Engineer: What surface of the target does this binder cover?

Analyst: A mostly helical face of a HEPN domain-containing protein from Nostocales, where stretches from near both ends of the chain lie together beside a loop.

Engineer: The target sequence: MAIPFTDREMEKAWSQNLCAYKNSQETSRTNAHRLLLFYAVECGLKAILMKRKGHKRSDSCTDISECQHNINKLLDCLGAGGSLNLPEIFISEVFDTRNNKEERKLNSGQINQMWRYGGKVISIVTQKQKASDEDIENKLLAISKWIMGEIERL

The starting nanobody: QVQLVESGGGSVQAGGSLRLSCAASGYSISNYLMAWFRQAPGKGDERVAVIGGPGKFKNYADSVKGRFTISQDNAKNTVYLQMNSLKPEDTALYYCASEDLFTRPIGYYNWGQGTQVTVSS

Modelled complex:
């Protein structure tokens, strides 16, 4: 049973988390700071979705329960276009019980889990192109710009 | 030739009000995170208010919530800080700064020279 939050609470969380992220410095930025950006984007997308559908409570919006933390699903529900989608990524390898390397592949709904538990981006899945946490941050910032524009139109 | 010029400072009795202005030139403030900072004697800098995008993204330090209001006029390329219910501890050099709103943070890029606010008891 999910705890309901209002559309105004989602929008407030969007601004508070983005502002906190903007207080970080490149030389001292950690995954905790990157999580603030992720949550800002998630809350901003959910705020737009609730406001467009006229839902004042998150538990009244079935799209929110279906999309959960998946940024690409939220973008698709909002018709944002594919150019904003986050890529699937590989993070740092781990070793299994037999001391063999294990690749770990993540989608857009698992980025918060990655940064929560100290994971690090090593590549995007497509062609295993080398990538970094900063590349994912830049994509989330592009989504943030889109969110700001959408909120201003509501 | 990017510039930020603050104005509107001065002396006021406790409980009074002042309105600060930060006029920007050389770029459009609507694409930037604009902030007001203050530096009180013997203390470090405090970011008191921020405004971003075309004006809906706002945040305040706890020390000024309910008393200060940040706003912007995009046509005049100017950010304002309305300061009400002023207290002696609000005495400081107030200055504005800007940072690109949608890049990774590297620190505020442009700084004004500031305007003095003095609140007497």
């Amino acid at each position: 049973m999910a705890i309901p939050f209002t559309d105004r609470e989602m929008e407030k969380a969007w601004s508070q988390n983005l502002c906190a992220y903007k207080n970080s410095q490149e030389t001292s930025r950690t995954n905790a700071h990157r999580l603030l950006l992720f949550y800002a984007v998630e809350c901003g997308l959910k705020a737009i979705l609730m406001k467009r559908k006229g839902h004042k409570r998150s538990d009244s919006c079935t799209d929110i329960s279906e999309c959960q933390h998946n940024i690409n699903k939220l973008l698709d529900c909002l018709g944002a276009g594919g150019s904003l989608n986050l890529p699937e990524i590989f993070i740092s390898e781990v070793f299994d019980t037999r001391n063999n390397k294990e690749e770990r592949k993540l989608n857009s709904g698992q980025i918060n889990q990655m940064w929560r538990y100290g994971g690090k981006v090593i590549s995007i899945v497509t062609q295993k192109q080398k990538a970094s946490d900063e590349d994912i941050e830049n994509k989330l910032l592009a989504i943030s710009k889109w969110i700001m524009g959408e909120i201003e139109r509501l | 030739q990017v510039q930020l010029v603050e104005s509107g400072g001065g002396s006021v009795q406790a409980g009074g009000s002042l309105r600060l202005s930060c006029a920007a030139s050389g770029y459009s403030i609507s694409n930037y995170l604009m902030a007001w900072f203050r530096q009180a004697p013997g203390k470090g800098d405090e970011r008191v208010a921020v405004i971003g995008g075309p004006g809906k993204f706002k945040n305040y330090a706890d020390s000024v919530k309910g008393r200060f209001t940040i706003s912007q006029d995009n046509a005049k390329n100017t950010v304002y800080l309305q300061m009400n219910s002023l207290k002696p501890e609000d005495t400081a050099l107030y200055y504005c700064a800007s940072e690109d709103l949608f890049t990774r943070p590297i620190g505020y890029y442009n700084w004004g020279q500031g305007t003095q606010v003095t609140v007497s008891s």

Analyst: Numbering runs sequentially along each chain, rather than by an antibody scheme. All structures and binding effects here are computed, not measured. Each trial mutates the incumbent, the best binder so far, and is compared with it.

Engineer: The first trial pairs F57S and L101W. In CDR2, Phe57 rests on the target's Ser15, Leu18, Cys19 and Met148; in CDR3, Leu101 grazes Lys22 and Met148. Stronger or weaker candidate?

Analyst: Predicted weaker, with no reliable pose. Serine gives up nonpolar surface and tryptophan may crowd its site, but their effects can't be separated.

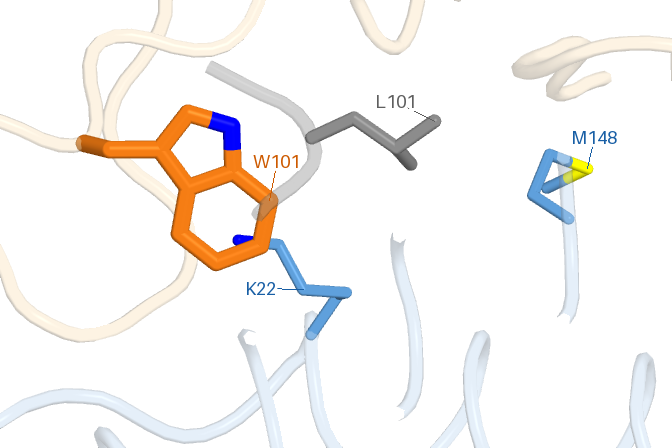
L101W laid onto the incumbent's pose near Lys22 and Met148, with the old side chain gray, the new one orange and target residues blue. Each close-up shows one of several predicted models, with close polar atoms joined by dashes; a bond that most other predictions lack is treated as absent in the text.

Engineer: Next, F57M, F102L and T103Y. Besides Phe57's contacts, CDR3's Phe102 lies against the target's Ser144, Lys145 and Met148, and Thr103 makes a backbone hydrogen bond with Lys22. True or false: affinity rises?

Analyst: False; predicted affinity falls, and the placement is uncertain. Both rings become flexible side chains that may fill their sites less well, though Tyr103 could also be responsible.

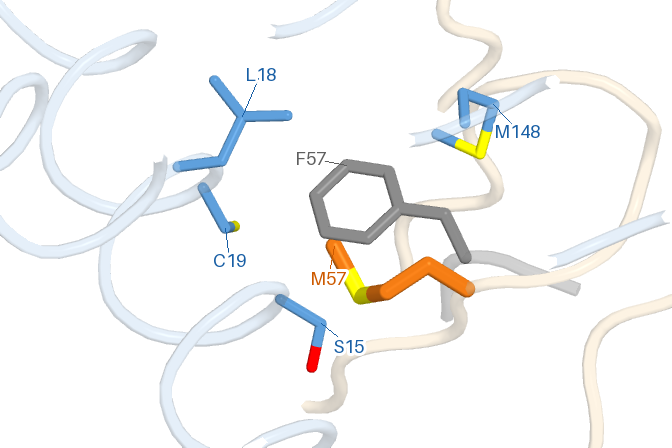
F57M laid onto the incumbent's pose beside target Ser15, Leu18, Cys19 and Met148.

Engineer: Now P54Y, T103Y and R104H. CDR2's Pro54 touches the target's Glu152, and Thr103 holds Lys22. CDR3's Arg104 meets Glu134, Glu137 and Leu141, hydrogen-bonds to Asn138, and presses against like-charged Arg29. Gain or loss?

Analyst: A predicted loss, without a dependable pose. Tyr103 recurs, so its bulk is suspect, but it is never tried alone.

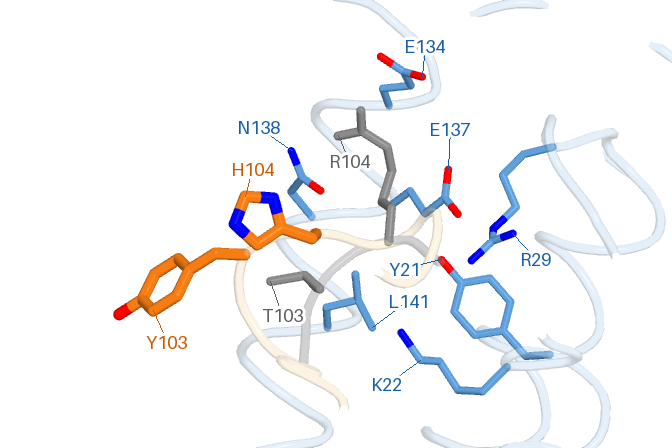
R104H and T103Y near target Lys22, Arg29, Glu134 and Asn138.

Engineer: Asn59 in CDR2 touches the target's Cys19. How does N59W change binding?

Analyst: It leaves predicted binding about as is, so the incumbent stays. Tryptophan adds the target's Gln16 and the binder's Leu33 reaches Met148, but Pro105 loses Lys22. These shifts may cancel.

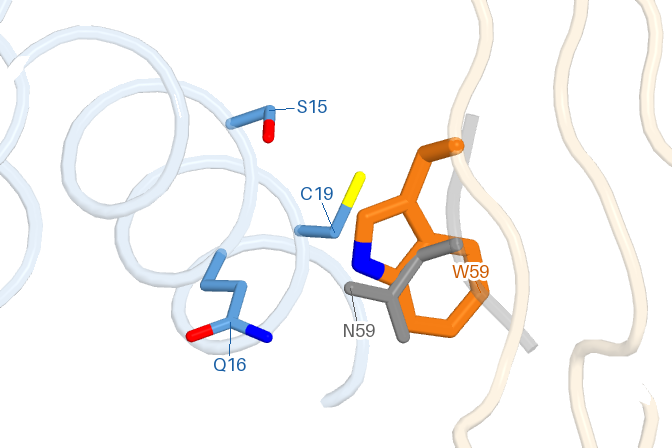
N59W beside target Ser15, Gln16 and Cys19.

Engineer: Leu33 in CDR1 only brushes the target's Lys22. Up, down or flat for L33F?

Analyst: Down, by prediction, and no clear pose emerges. A rigid ring may not fit where leucine does.

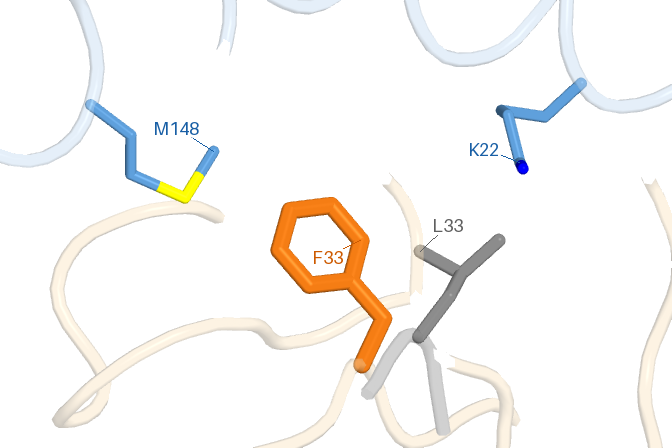
L33F near target Lys22 and Met148.

Engineer: Consider K56Y with R104S. CDR2's Lys56 lies against the target's Glu152, with a backbone hydrogen bond, and Arg104 sits by Arg29, Glu134 and Asn138. If I order this, should it bind better or worse?

Analyst: Better, as modelled, and it becomes the incumbent. The pose shifts: Tyr56 covers the target's Lys12 and Ser15 and makes a backbone hydrogen bond with Gln16. Ser104 keeps the Asn138 bond and adds a backbone bond with Lys22. Phe57 slides from Ser15 toward Ala20 and Asn23, Leu101 reaches Cys19, and Pro54 leaves Glu152. Relieved repulsion from Arg29 and new aromatic packing could each help.

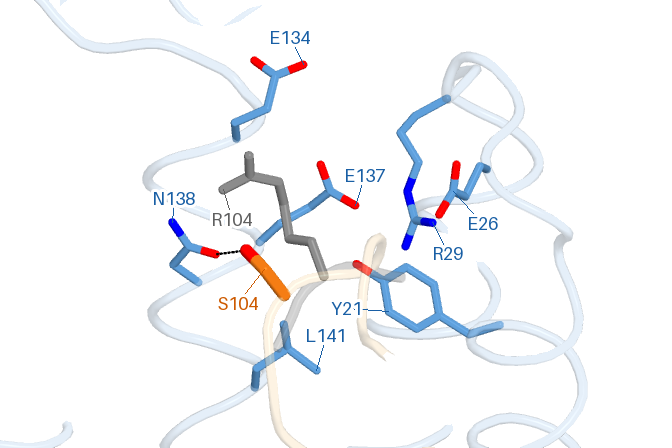
R104S among target Arg29, Glu134, Glu137 and Asn138.

Engineer: Then F57Y, L101V and T103R. Phe57 now covers the target's Cys19, Ala20 and Asn23; Leu101 meets Leu18, Cys19 and Lys22; Thr103 still bonds to Lys22. Stronger or weaker?

Analyst: Much weaker in the prediction, with no trustworthy pose. A buried hydroxyl, shorter nonpolar reach, or arginine's charge beside Lys22 could each cost.

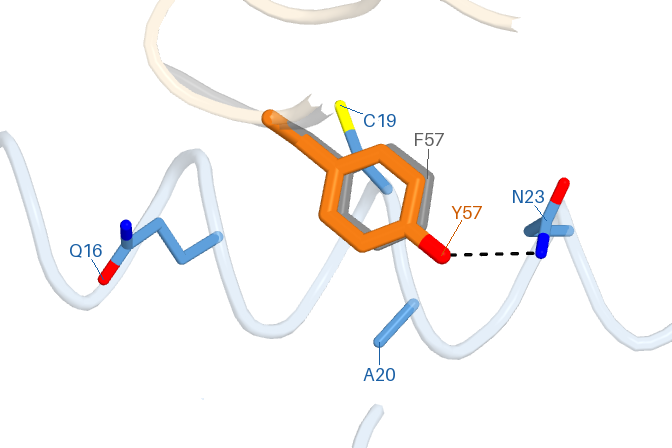
F57Y near target Gln16, Cys19, Ala20 and Asn23.

Engineer: L33Y comes with V50A. Leu33 now nestles against the target's Cys19, Lys22 and Asn23, while CDR2's Val50 skims Asn23. True or false: this boosts affinity?

Analyst: False; computed affinity drops sharply and the pose is unresolved. That fits position 33 disliking rings, although alanine may also leave a gap.

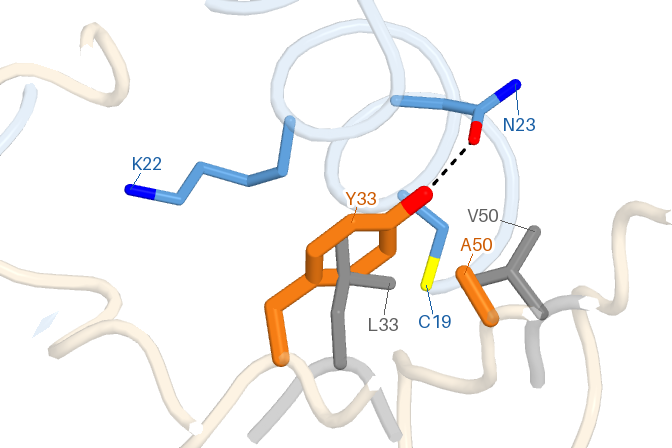
L33Y and V50A near target Cys19, Lys22 and Asn23.

Engineer: Pro54 now only grazes the target's Ser15. Is P54L a gain or a loss?

Analyst: A predicted gain, and it carries forward. Leucine reaches the target's Glu11. Longer nonpolar reach, or freeing the backbone from proline's ring, may explain it.

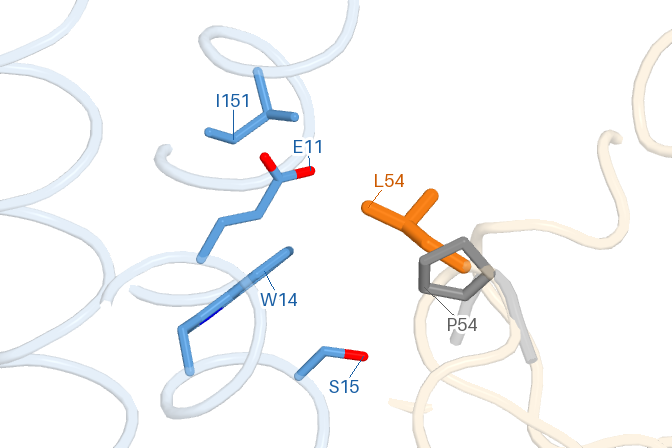
P54L near target Glu11, Trp14, Ser15 and Ile151.

Engineer: Take V50K, F57L and F102L. Val50 skims the target's Asn23, Phe57 covers Cys19, Ala20 and Asn23, and Phe102 spans Leu18, Ser144, Lys145 and Met148. What happens to binding?

Analyst: Predicted binding erodes badly, leaving no convincing pose. Losing both rings may loosen the packing, and lysine may bury a charge; no single cause is isolated.

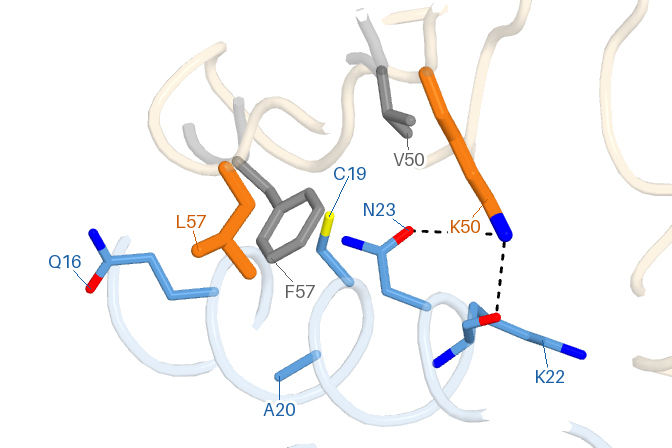
F57L and V50K near target Cys19, Ala20, Lys22 and Asn23.

Engineer: Ser28 in the binder's CDR1 has slight contact with the target's Glu152. Up, down or flat for S28M?

Analyst: Predicted flat, so it isn't kept. Methionine finds no lasting partner and probably faces solvent.

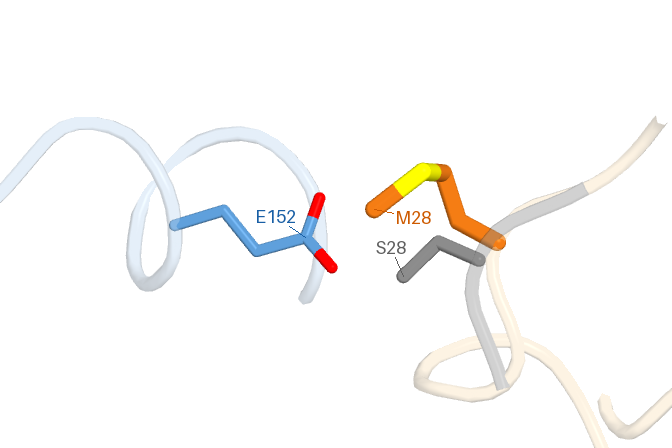
S28M near target Glu152.

Engineer: Suppose I order G52E with L54E. CDR2's Gly52 lightly touches the target's Ser15 and Cys19, and Leu54 leans on Glu11. Better or worse than the incumbent?

Analyst: Far worse by computation, with no settled pose. Glycine's spot may have little room, and acids near the target's Glu11 could be repelled.

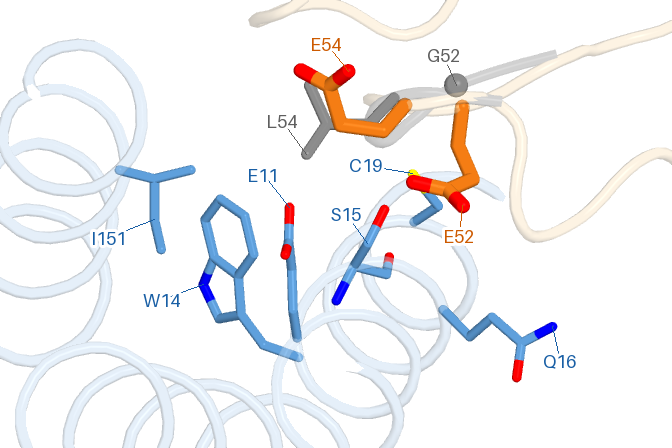
G52E and L54E laid onto the incumbent's pose near target Glu11, Ser15 and Cys19.

Engineer: Pro105 in CDR3 rests on the target's Tyr21 and Arg29. Is P105K a stronger or weaker candidate?

Analyst: Predicted stronger, making it the incumbent. Lys105 forms a backbone hydrogen bond with the target's Lys22, the binder's Ser104 bonds to Glu134, and Ile106 settles on the target's Thr27 and Ser28. No salt bridge appears, so the benefit may come from removing proline, which restricts the loop and lacks a backbone NH.

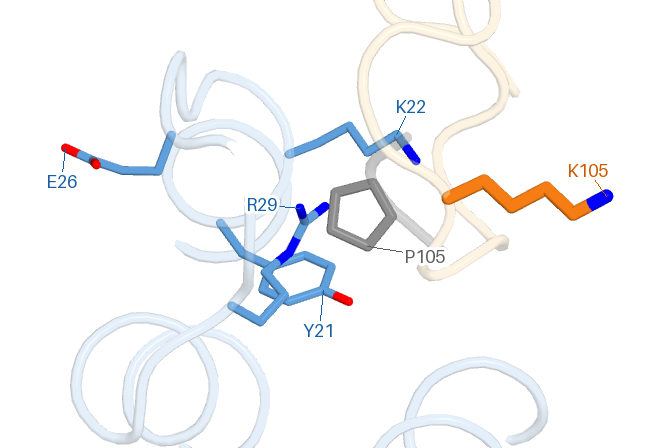
P105K near target Tyr21, Lys22, Glu26 and Arg29.

Engineer: Now S30R, G107N and Y108E. CDR1's Ser30 hydrogen-bonds to the target's Glu152; CDR3's Gly107 and Tyr108 have no consistent partners. True or false: affinity improves?

Analyst: True, predicted affinity rises, and all three are kept. Arg30 lies against the target's Glu152, Asn107 brushes Ser24, and Glu108 has no steady contact. The binder's Thr103 gains a further hydrogen bond to Lys22. Arginine suits an acidic neighbor, but the credit can't be assigned.

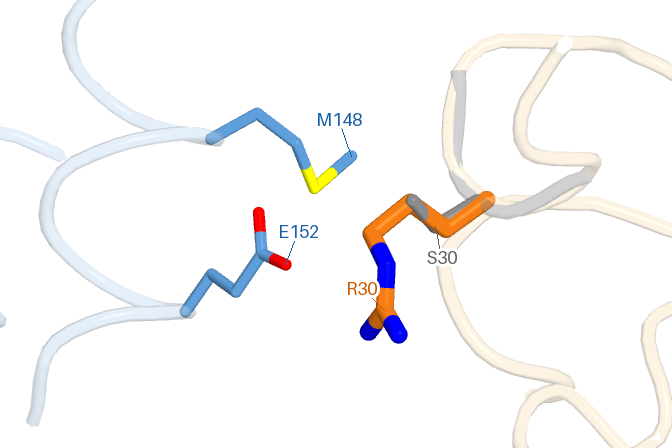
S30R near target Met148 and Glu152.

Engineer: In this incumbent, Leu54 sits on the target's Met148. Gain or loss for L54F?

Analyst: A wash, as predicted, so leucine stays. Phenylalanine also meets Met148; the binder's Ser104 picks up Glu137, while Gly53 loses its backbone bond with Ser15. Either nonpolar shape seems to serve.

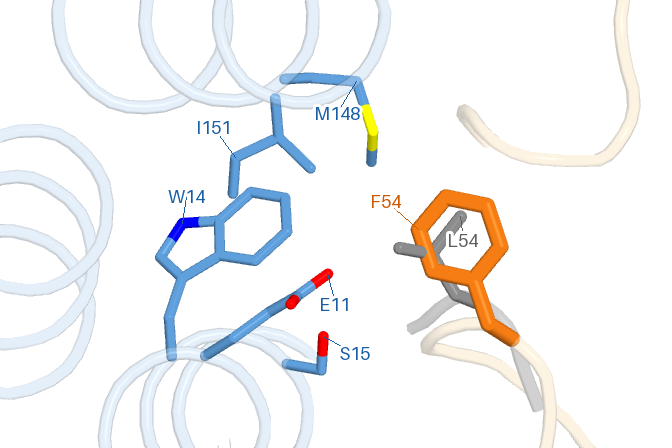
L54F near target Glu11, Ser15, Met148 and Ile151.

Engineer: What do N31I and I106V do to binding? CDR1's Asn31 grazes the target's Met148, and CDR3's Ile106 lies on the target's Ser28 and Arg29.

Analyst: They erode predicted binding. Ile31 still only grazes Met148, and Val106 meets Thr27 and Arg29. The binder's Asn107 bonds to the backbone of Gln25, but Thr103 loses its added Lys22 bond. That loss may matter, though neither mutation is isolated.

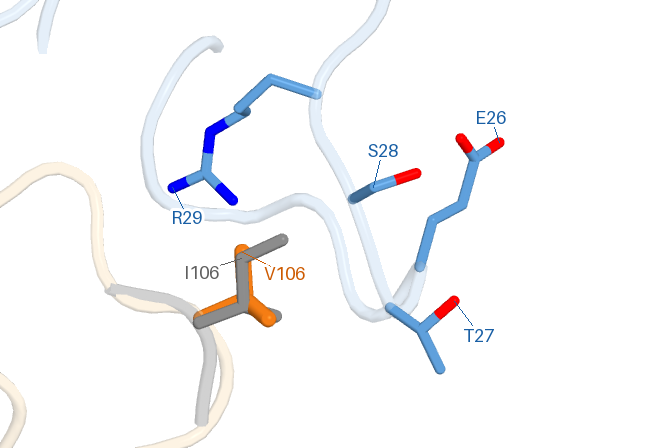
I106V beside target Glu26, Thr27, Ser28 and Arg29.

Engineer: Leu101 touches the target's Leu18, Cys19 and Lys22. Up, down or flat for L101V alone?

Analyst: Predicted down. Valine keeps only Lys22, and the binder's Gly53 loses its bond with Ser15. Valine seems too short to reach the nonpolar patch, which may also have contributed when it accompanied F57Y and T103R.

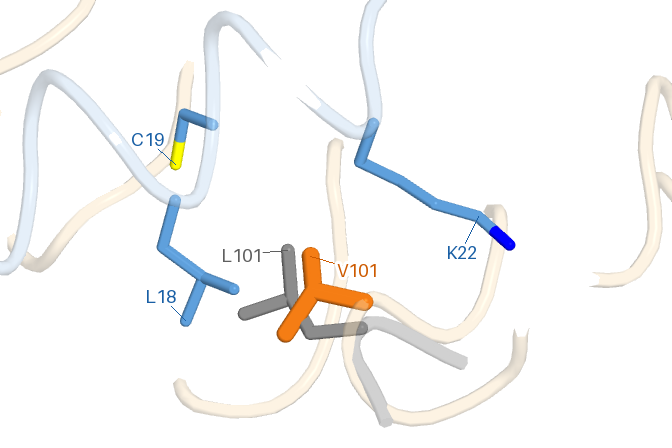
L101V near target Leu18, Cys19 and Lys22.

Engineer: Which design comes out best overall?

Analyst: The one carrying S30R, P54L, K56Y, R104S, P105K, G107N and Y108E. It is predicted to bind far better than the start, with a confidently modelled interface.

Its sequence: QVQLVESGGGSVQAGGSLRLSCAASGYSIRNYLMAWFRQAPGKGDERVAVIGGLGYFKNYADSVKGRFTISQDNAKNTVYLQMNSLKPEDTALYYCASEDLFTSKINEYNWGQGTQVTVSS

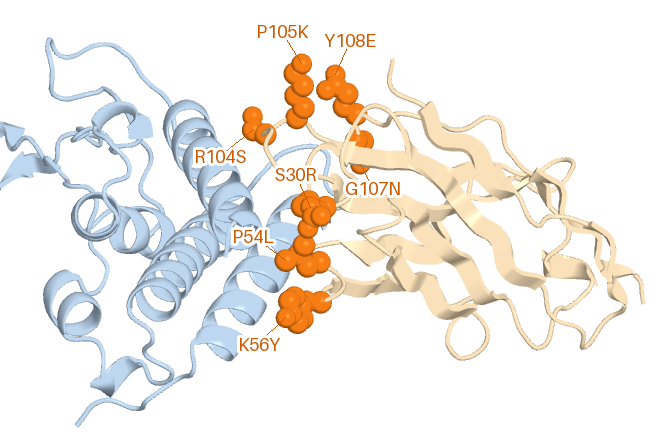
The final complex, with the target pale blue, the binder pale orange and side chains that differ from the start as orange spheres.

Engineer: So what does this target want from a binder?

Analyst: The predictions favor nonpolar cover for the target's Leu18, Cys19 and Met148: leucines at binder positions 33 and 101, leucine or phenylalanine at 54, and phenylalanines at 57 and 102, though those last two are only ever replaced alongside other mutations. They also favor a CDR3 that surrounds the target's Lys22 with backbone hydrogen bonds from Asp100, Thr103 and Lys105.

Tyr56 along the target's Lys12 to Gln16, small polar Ser104 by Glu134 and Asn138, and Arg30 near Glu152 all belong to favored combinations.

The predictions argue against rings at 33, proline at 54 or 105, and a shorter side chain at 101. Less certainly, they disfavor bulk at 103, lysine at 50, acids at 52 and 54, and arginine at 104 beside the target's Arg29. Larger side chains at 28 and 59 bring no predicted benefit.